Designing a minibinder against a CopZ zinc binding domain

A surface that mixes hydrophobic side chains, charges and exposed backbone poses a chemical problem: a binder must cover the greasy parts while compensating the polar groups for the water they lose. The target here, a bacterial CopZ zinc binding domain-containing protein, presents such a surface, built mostly from strands and loops.

Target sequence: MNGEADMRNETMFKTCPMCAMNWGTRVDFLHDRTLKLNGYQADFDDLDSGLFLFTHTVDGCCTTMAIRVRDFIDLYSGDKFEQRKTGTEECPGYCLHRDRLEPCGARCECAFVREIIQIILNFPKIPA

Starting binder, 64 residues: MAKLSKKQERIAERAIRRLKKRGYENADPFVDSKGDLHIVNEEIGAMSLKQLKRYMKKYIKEFQ

Predicted starting complex, target first:
């Protein structure tokens, strides 16, 4: 099992499946001005297995890559909650729509992911 | 929240089966805000049907 994960990390954090561009580390990935976080696919059975969707906005590519929430877990060290709020009045419903990246104030099992989204959206970019 | 039409469900089912044959497990369909069908998988990302056709065609040649 760890061997399969290591295959993804042997030399690269992520490789674009369409153009084969490589990012050696998560920091390199998050610094890259050509990558735009534009989606989040929640996995309500296992929140760490949800997907962040990054579009590679370069000529000749423009594909959208998927990376597990777990690869970004350590970006957030604040409060986590255990109760599912999806479908309740407290829940604004953002996690049900892949293109909704708004912050969420609900004390919800998903809240830590919404915080990570904001950290990623505000991550410093290296000028082109 | 956006629902697949019955036609889109059939198309997605076929695409997901083809991906499984090539070793891409755990693909899921979704419809974007414009109504266009996409297939998402961790290894290939989120692709429209046009993108997926291009990807599959390219990838098959490289494995021949």
């Amino acid at each position: 099992m760890n061997g399969e994960a290591d295959m993804r990390n042997e030399t690269m954090f992520k490789t674009c499946p369409m153009c084969a561009m490589n990012w050696g580390t998560r920091v390199d990935f998050l610094h890259d001005r050509t990558l735009k976080l534009n989606g989040y696919q929640a996995d309500f059975d296992d929140l760490d297995s949800g997907l962040f969707l990054f579009t590679h906005t370069v000529d000749g590519c423009c594909t959208t890559m998927a990376i597990r929430v777990r690869d970004f877990i350590d970006l957030y060290s604040g409060d986590k909650f255990e109760q599912r709020k999806t479908g309740t009045e407290e829940c604004p419903g953002y996690c049900l729509h892949r293109d909704r990246l708004e912050p969420c104030g609900a004390r919800c099992e998903c809240a830590f992911v919404r915080e990570i989204i904001q950290i990623i959206l505000n991550f410093p970019k290296i000028p082109a | 929240m956006a629902k697949l039409s019955k036609k889109q469900e059939r198309i997605a089912e076929r695409a997901i089966r083809r991906l499984k044959k090539r070793g891409y497990e755990n693909a899921d369909p979704f419809v974007d805000s414009k109504g266009d069908l996409h297939i998402v998988n961790e290894e290939i990302g989120a692709m429209s049907l046009k993108q997926l056709k291009r990807y599959m065609k390219k990838y098959i040649k490289e494995f021949q």

All structures and binding effects here are computed estimates, untested by experiment.

At the start, binder A46, in strand 3, pairs backbone to backbone with target T64. Binder M47, Y55 and K58 gather around the target loop containing P17 and M18. Binder E42 engages target K14 and R68, while binder M1 and F30 rest against target L96 and R98, respectively. Each variant is made from, and compared with, the parent sequence, meaning the best design so far. Mutations always refer to the binder.

1. Following S33K, the complex shows improved predicted binding. The loop serine only grazes target D99, whereas the longer, positively charged lysine lies against it and forms a salt bridge. That charge pairing probably explains the gain, and S33K is carried forward.

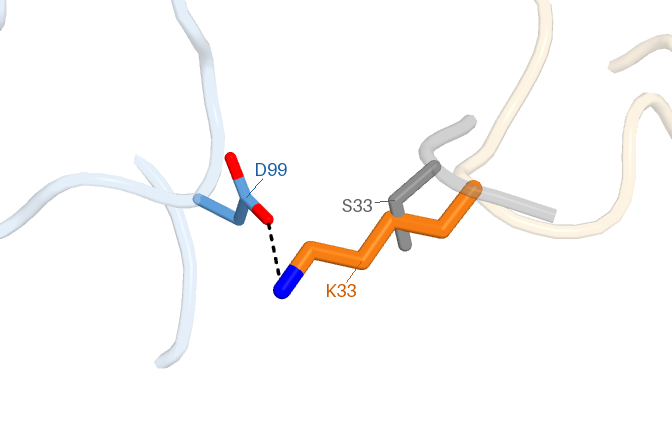
S33K beside target D99, with the old side chain gray, the new one orange and the target blue. Only one of the repeated predictions is pictured each time, with dashes for its possible hydrogen bonds; the discussion ignores those that don't recur across predictions.

2. The D28V/E42H/E43G/F63Q variant shows far poorer predicted binding, with no reliable placement on the target. In the parent, binder E42 forms a salt bridge with target R68 and contacts target L51 and K14; the other three positions contribute little contact. Losing E42 is a plausible cause, but three acidic residues disappear together.

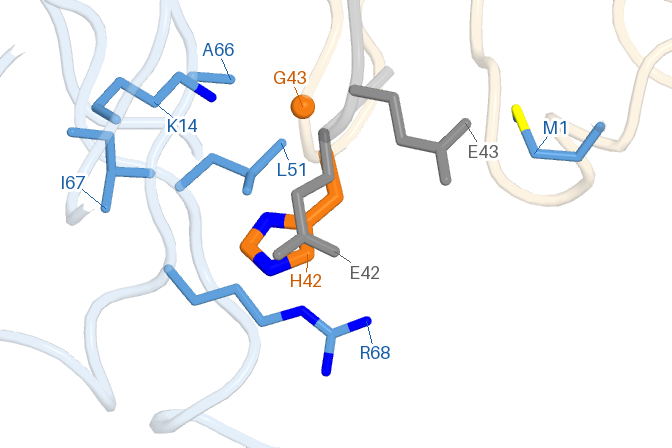
E42H/E43G laid onto the parent's pose, near target residues including K14, L51 and R68.

3. For this binder, M1H is predicted to be binding-neutral. The terminal methionine leans on target H97, while histidine finds no lasting partner, so this contact appears dispensable. The parent sequence stays.

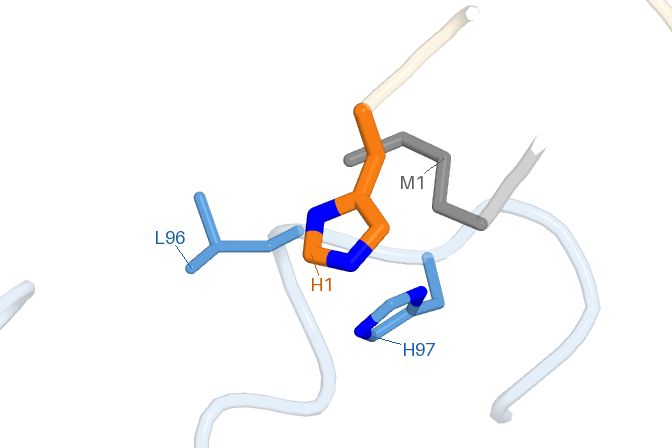
M1H near target L96 and H97, with the old binder laid onto the new pose.

4. With Q51S/Y55V, modelled binding comes out far weaker than for the parent sequence, and the binder's position becomes uncertain. Both mutations shorten side chains in helix 2, where Y55 covers target P17 and M18, and Q51 skims target M18, C62 and T63. Lost coverage may be responsible, though neither mutation is tested alone.

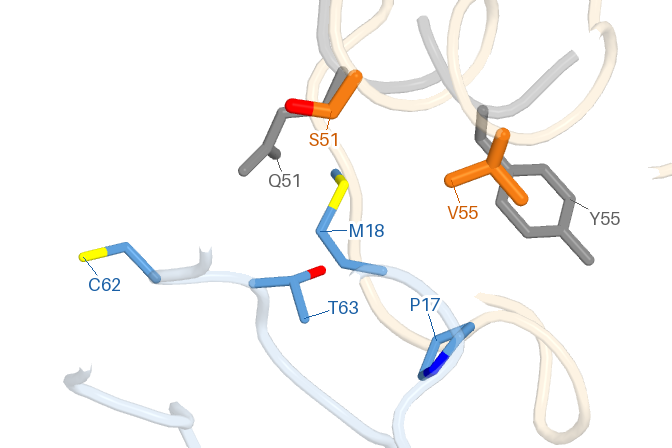
Q51S/Y55V with target P17, M18, C62 and T63.

5. Following D28Y, the complex shows severely impaired predicted binding and has no dependable geometry. The aspartate in strand 1 only brushes target Q41, yet replacing it is enough for a large loss. The ring may be too bulky here, or the negative charge may matter.

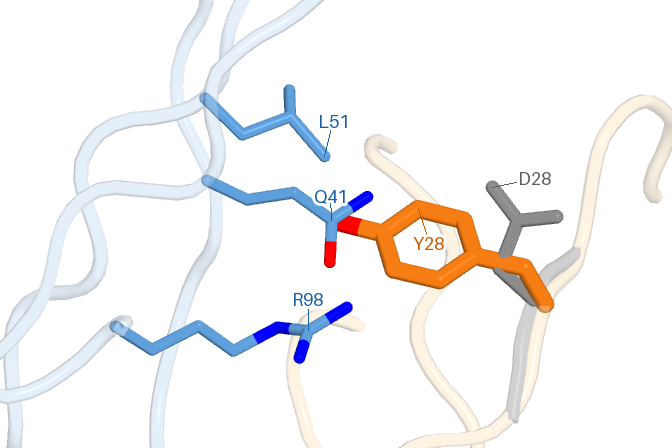
D28Y laid onto the parent's pose, with target Q41, L51 and R98.

6. The M1Q/A46M variant shows essentially unchanged predicted binding. Binder position 1 trades contact with target H97 for a hydrogen bond to target R98. Methionine at 46 preserves alanine's packing and backbone hydrogen bond with target T64, a bond that needs no side-chain atoms. Neither mutation is kept at this step.

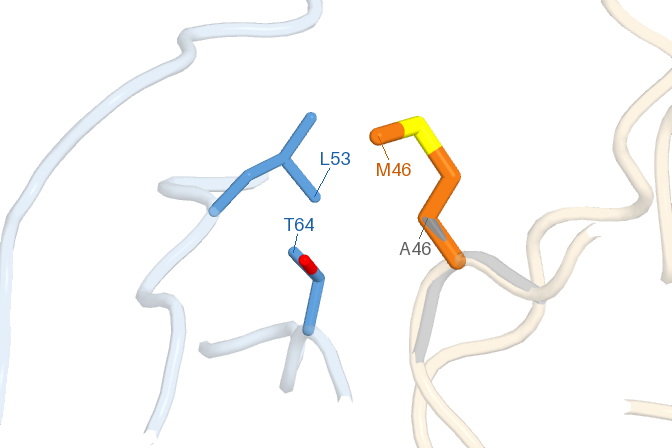
A46M with target L53 and T64.

7. For this binder, M1Q/Y55F is predicted to help binding. Phenylalanine drops the hydroxyl but keeps an aromatic ring against target P17, and binder Q1 lightly touches target L96, H97 and R98. Elsewhere, binder Q51 gains a hydrogen bond to the target C62 backbone, while binder E42 loses its bond to target K14. Y55F is a tempting explanation, since M1Q also appears in the neutral variant 6, but it is not isolated. Both mutations enter the parent sequence.

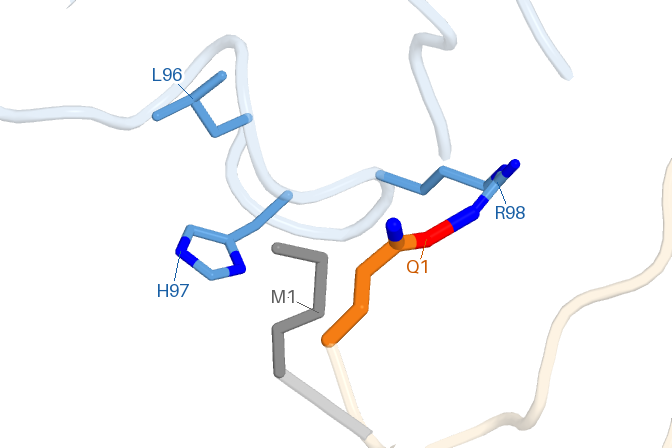
M1Q with target L96, H97 and R98.

8. With V40E/E43H, computed binding comes out far weaker than for the parent sequence, and no clear binding mode emerges. Binder V40, in strand 2, sits at the edge of target Q41, L51 and L53, while binder E43 grazes target K14 and P17. A carboxylate beside two leucines could be costly to desolvate, although E43H may also contribute.

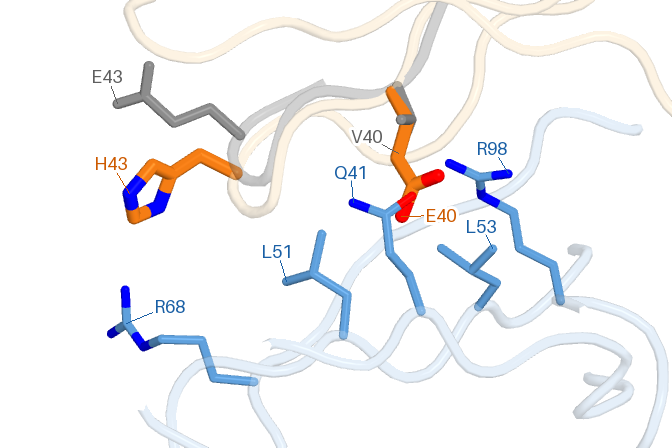
V40E/E43H laid onto the parent's pose, with target Q41, L51, L53, R68 and R98.

9. Following I44L/Y59V, the complex shows impaired predicted binding. Leucine keeps isoleucine's faint contacts with target P17 and T64, and neither residue at binder position 59 holds a steady contact. Binder K33 loses its packing against target D99, but the contacts at the mutated positions do not explain the decline.

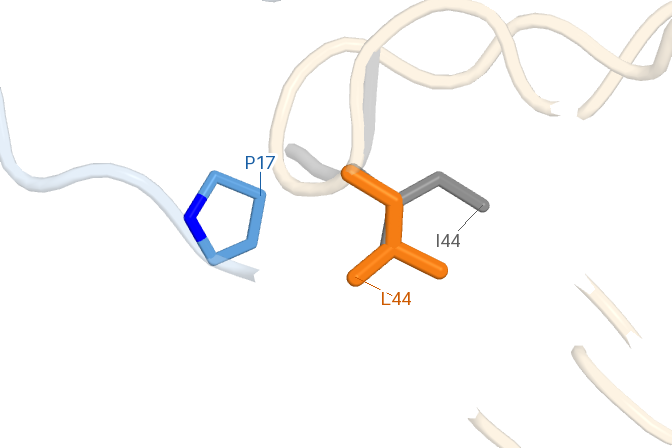
I44L beside target P17.

10. The V40Y variant shows far poorer predicted binding and cannot be placed with confidence. Valine makes only light contact with target Q41, L51 and L53, but that need not mean there is room for a ring. Together with variant 8, this suggests that the position suits a compact, nonpolar side chain.

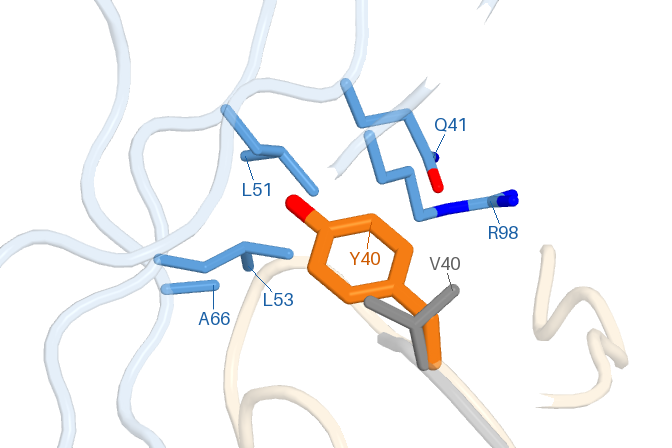
V40Y laid onto the parent's pose, with target Q41, L51, L53, A66 and R98.

11. For this binder, F63Y is predicted to be binding-neutral. Neither ring, near the binder's C terminus, steadily touches the target, so the added hydroxyl presumably has little to offer. F63 is retained.

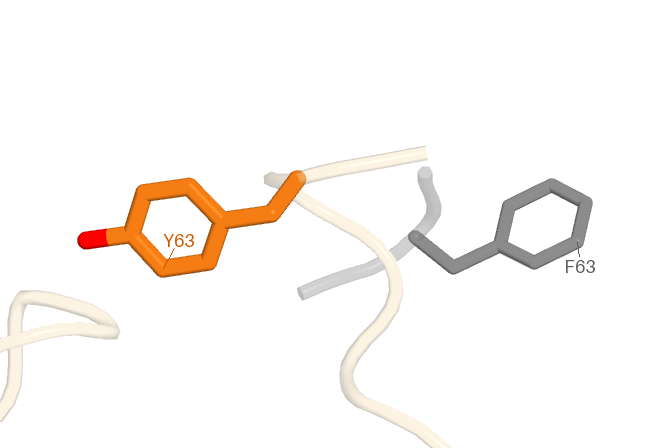
F63Y, with the old binder laid onto the new pose and no target residue close enough to draw.

12. With E13R/R22H/A27L/A46M, modelled binding comes out stronger than for the parent sequence. Binder positions 13 and 22, in helix 1, and 27, in a loop, have no lasting target contact before or after, and position 46 keeps its hold on target T64. Binder D28 gains a hydrogen bond to target Q41, and binder E42 regains its bond to target K14. Against this, E42 nears the like charge of target D71, and binder K33 loses packing with target D99. A subtle repositioning may underlie the gain, but no single mutation can be credited. All four are carried forward.

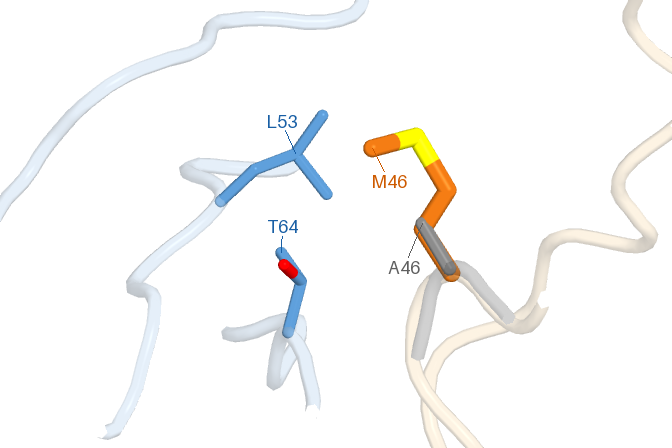
A46M beside target L53 and T64.

13. Following E43I/M46Y, the complex shows severely impaired predicted binding, with no trustworthy arrangement of the partners. Binder E43 only skims target P17, whereas binder M46 lies against target T64 and pairs with its backbone. A rigid ring may disturb that pairing where alanine and flexible methionine both fit, though E43I could share the blame.

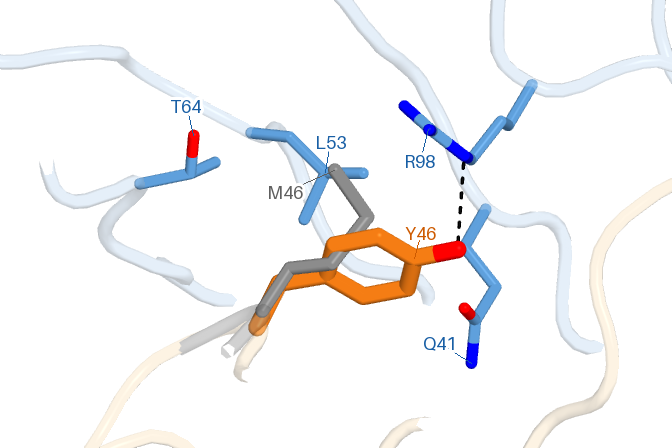
M46Y with target Q41, L53, T64 and R98.

14. The E43R/F55V variant shows poorer predicted binding. Arginine grazes target P17 as glutamate does, but valine reaches only target M18, where phenylalanine spans both P17 and M18. Binder Q51 gains contact with M18 while losing its hydrogen bond to target C62, and binder K58 and Y59 lose theirs to the M18 backbone. The aromatic ring may therefore help seat helix 2, although the charge reversal could also matter.

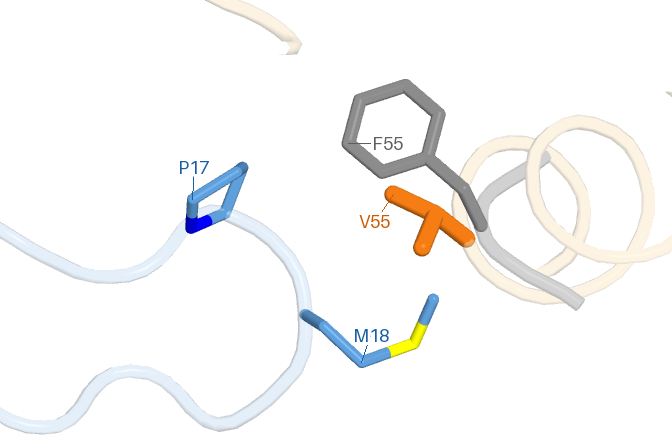
F55V with target P17 and M18.

15. For this binder, D28E/F30L/G45A/F55I is predicted to hinder binding greatly, leaving its placement unresolved. In the parent, D28 hydrogen-bonds to target Q41, F30 rests on target R98, G45 lies lightly along target T64, M65 and A66, and F55 covers target P17 and M18. Losing two aromatic rings or enlarging the other two residues could each spoil the fit.

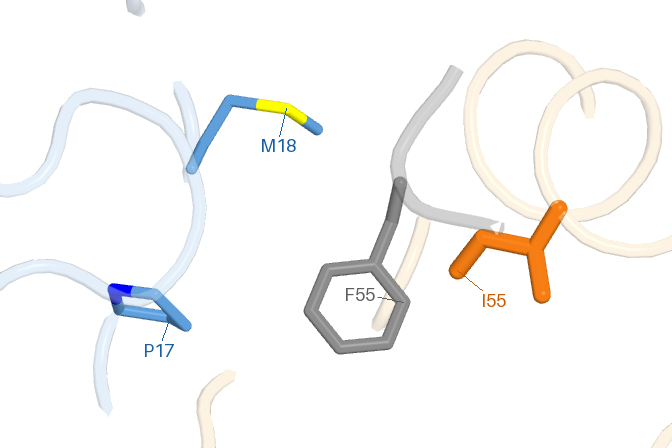
F55I laid onto the parent's pose, with target P17 and M18.

16. With E42Y/E43Y/M47V/Q51H, computed binding comes out far weaker than for the parent sequence, and no convincing complex forms. Tyrosine cannot replace the salt bridge from binder E42 to target R68. Also at risk are binder M47's packing against target P17 and M18 and binder Q51's hydrogen bond to target C62, so the cause cannot be assigned.

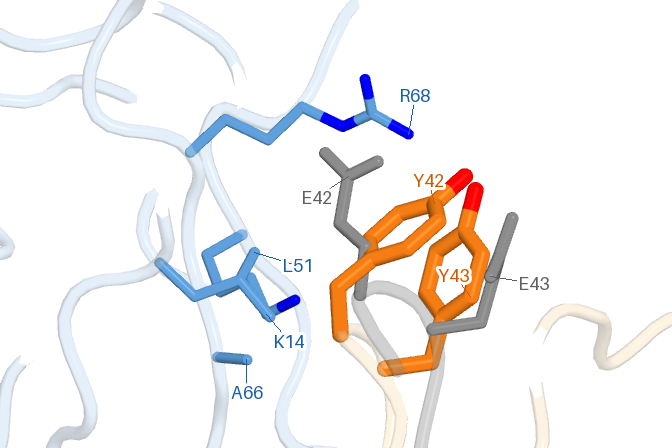
E42Y/E43Y with target K14, L51, A66 and R68.

17. Following K33H/G45M, the complex shows severely impaired predicted binding and an ill-defined interface. Histidine, shorter and mostly uncharged, is a poor substitute in the salt bridge with target D99. Methionine adds bulk where glycine runs beside target T64, M65 and A66. Crowding there would also fit variant 15, but neither variant isolates it.

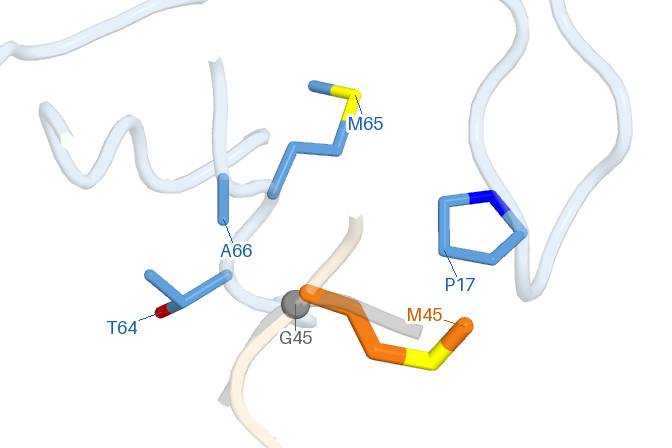
G45M laid onto the parent's pose, with target P17, T64, M65 and A66.

18. The M46Y/R54Y variant shows far poorer predicted binding, again without a reliable bound structure. In the parent, M46 pairs with target T64 and R54 lies against target M18. A second large loss involving M46Y strengthens the suspicion that tyrosine fits badly there, though each comes with another mutation.

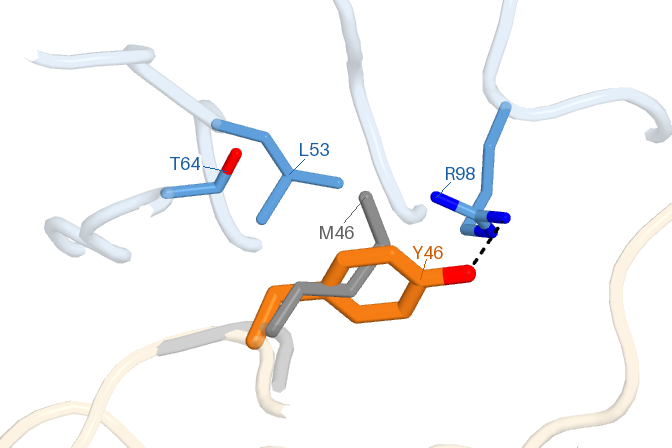
M46Y with target L53, T64 and R98.

19. For this binder, S48N/I60F is predicted to help binding. Neither position, in strand 3 and a loop respectively, has a steady target contact before or after. However, binder M46 now reaches target L53 and binder R54 hydrogen-bonds to the target C61 backbone, while binder M47 releases target P17. The benefit appears indirect, perhaps through the binder's own packing, and both mutations are kept.

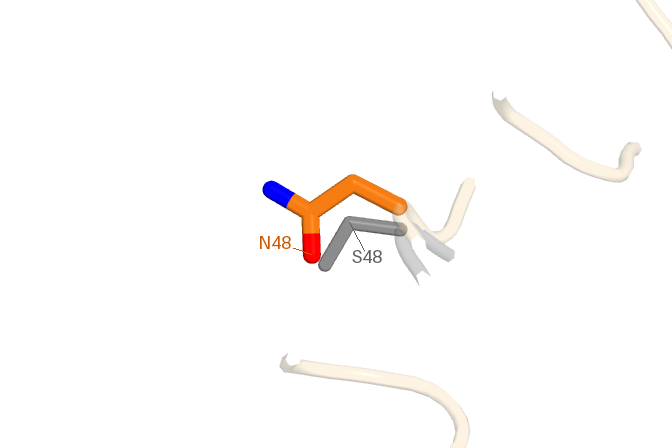
S48N, with no target residue close enough to draw.

Variant 19 is the best design overall, with far better predicted binding than the start. It carries M1Q/E13R/R22H/A27L/S33K/A46M/S48N/Y55F/I60F.

Final sequence: QAKLSKKQERIARRAIRRLKKHGYENLDPFVDKKGDLHIVNEEIGMMNLKQLKRFMKKYFKEFQ

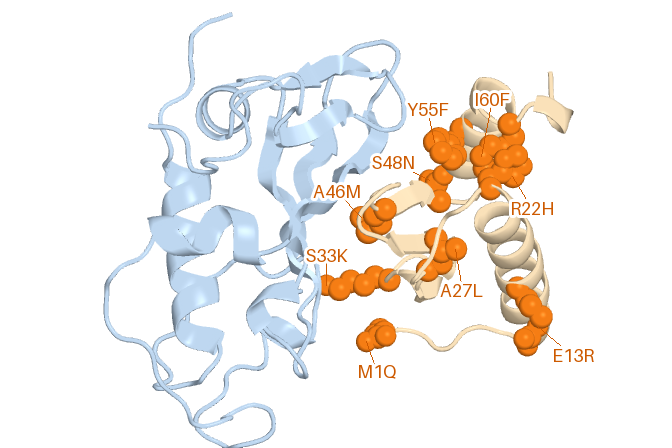
The final complex, with the target pale blue, the binder pale orange and side chains that differ from the start as orange spheres.

The predictions favor a binder that pairs its backbone with target T64 through position 46, where alanine or methionine fits and methionine can also reach target L53. Around target P17 and M18, they favor broad nonpolar coverage from an aromatic residue at binder position 55, supported by M47, R54 and Y59. Polar side chains in helix 2 satisfy the target's backbone: binder Q51 bonds to target C62, R54 to target G60 and C61, and K58 and Y59 to target M18. The favored design also matches charges, with lysine at 33 facing target D99 and glutamate at 42 facing target R68, and keeps binder F30 against target R98.

The clearest things to avoid are tyrosines at binder positions 28 and 40, each enough to cause a large predicted loss; aspartate and valine remain the favored residues there. With less certainty, because the mutations come in groups, the predictions also disfavor a charge at 40, losing glutamate at 42 or 43, anything larger than glycine at 45, tyrosine at 46, and a branched aliphatic side chain in place of the ring at 55.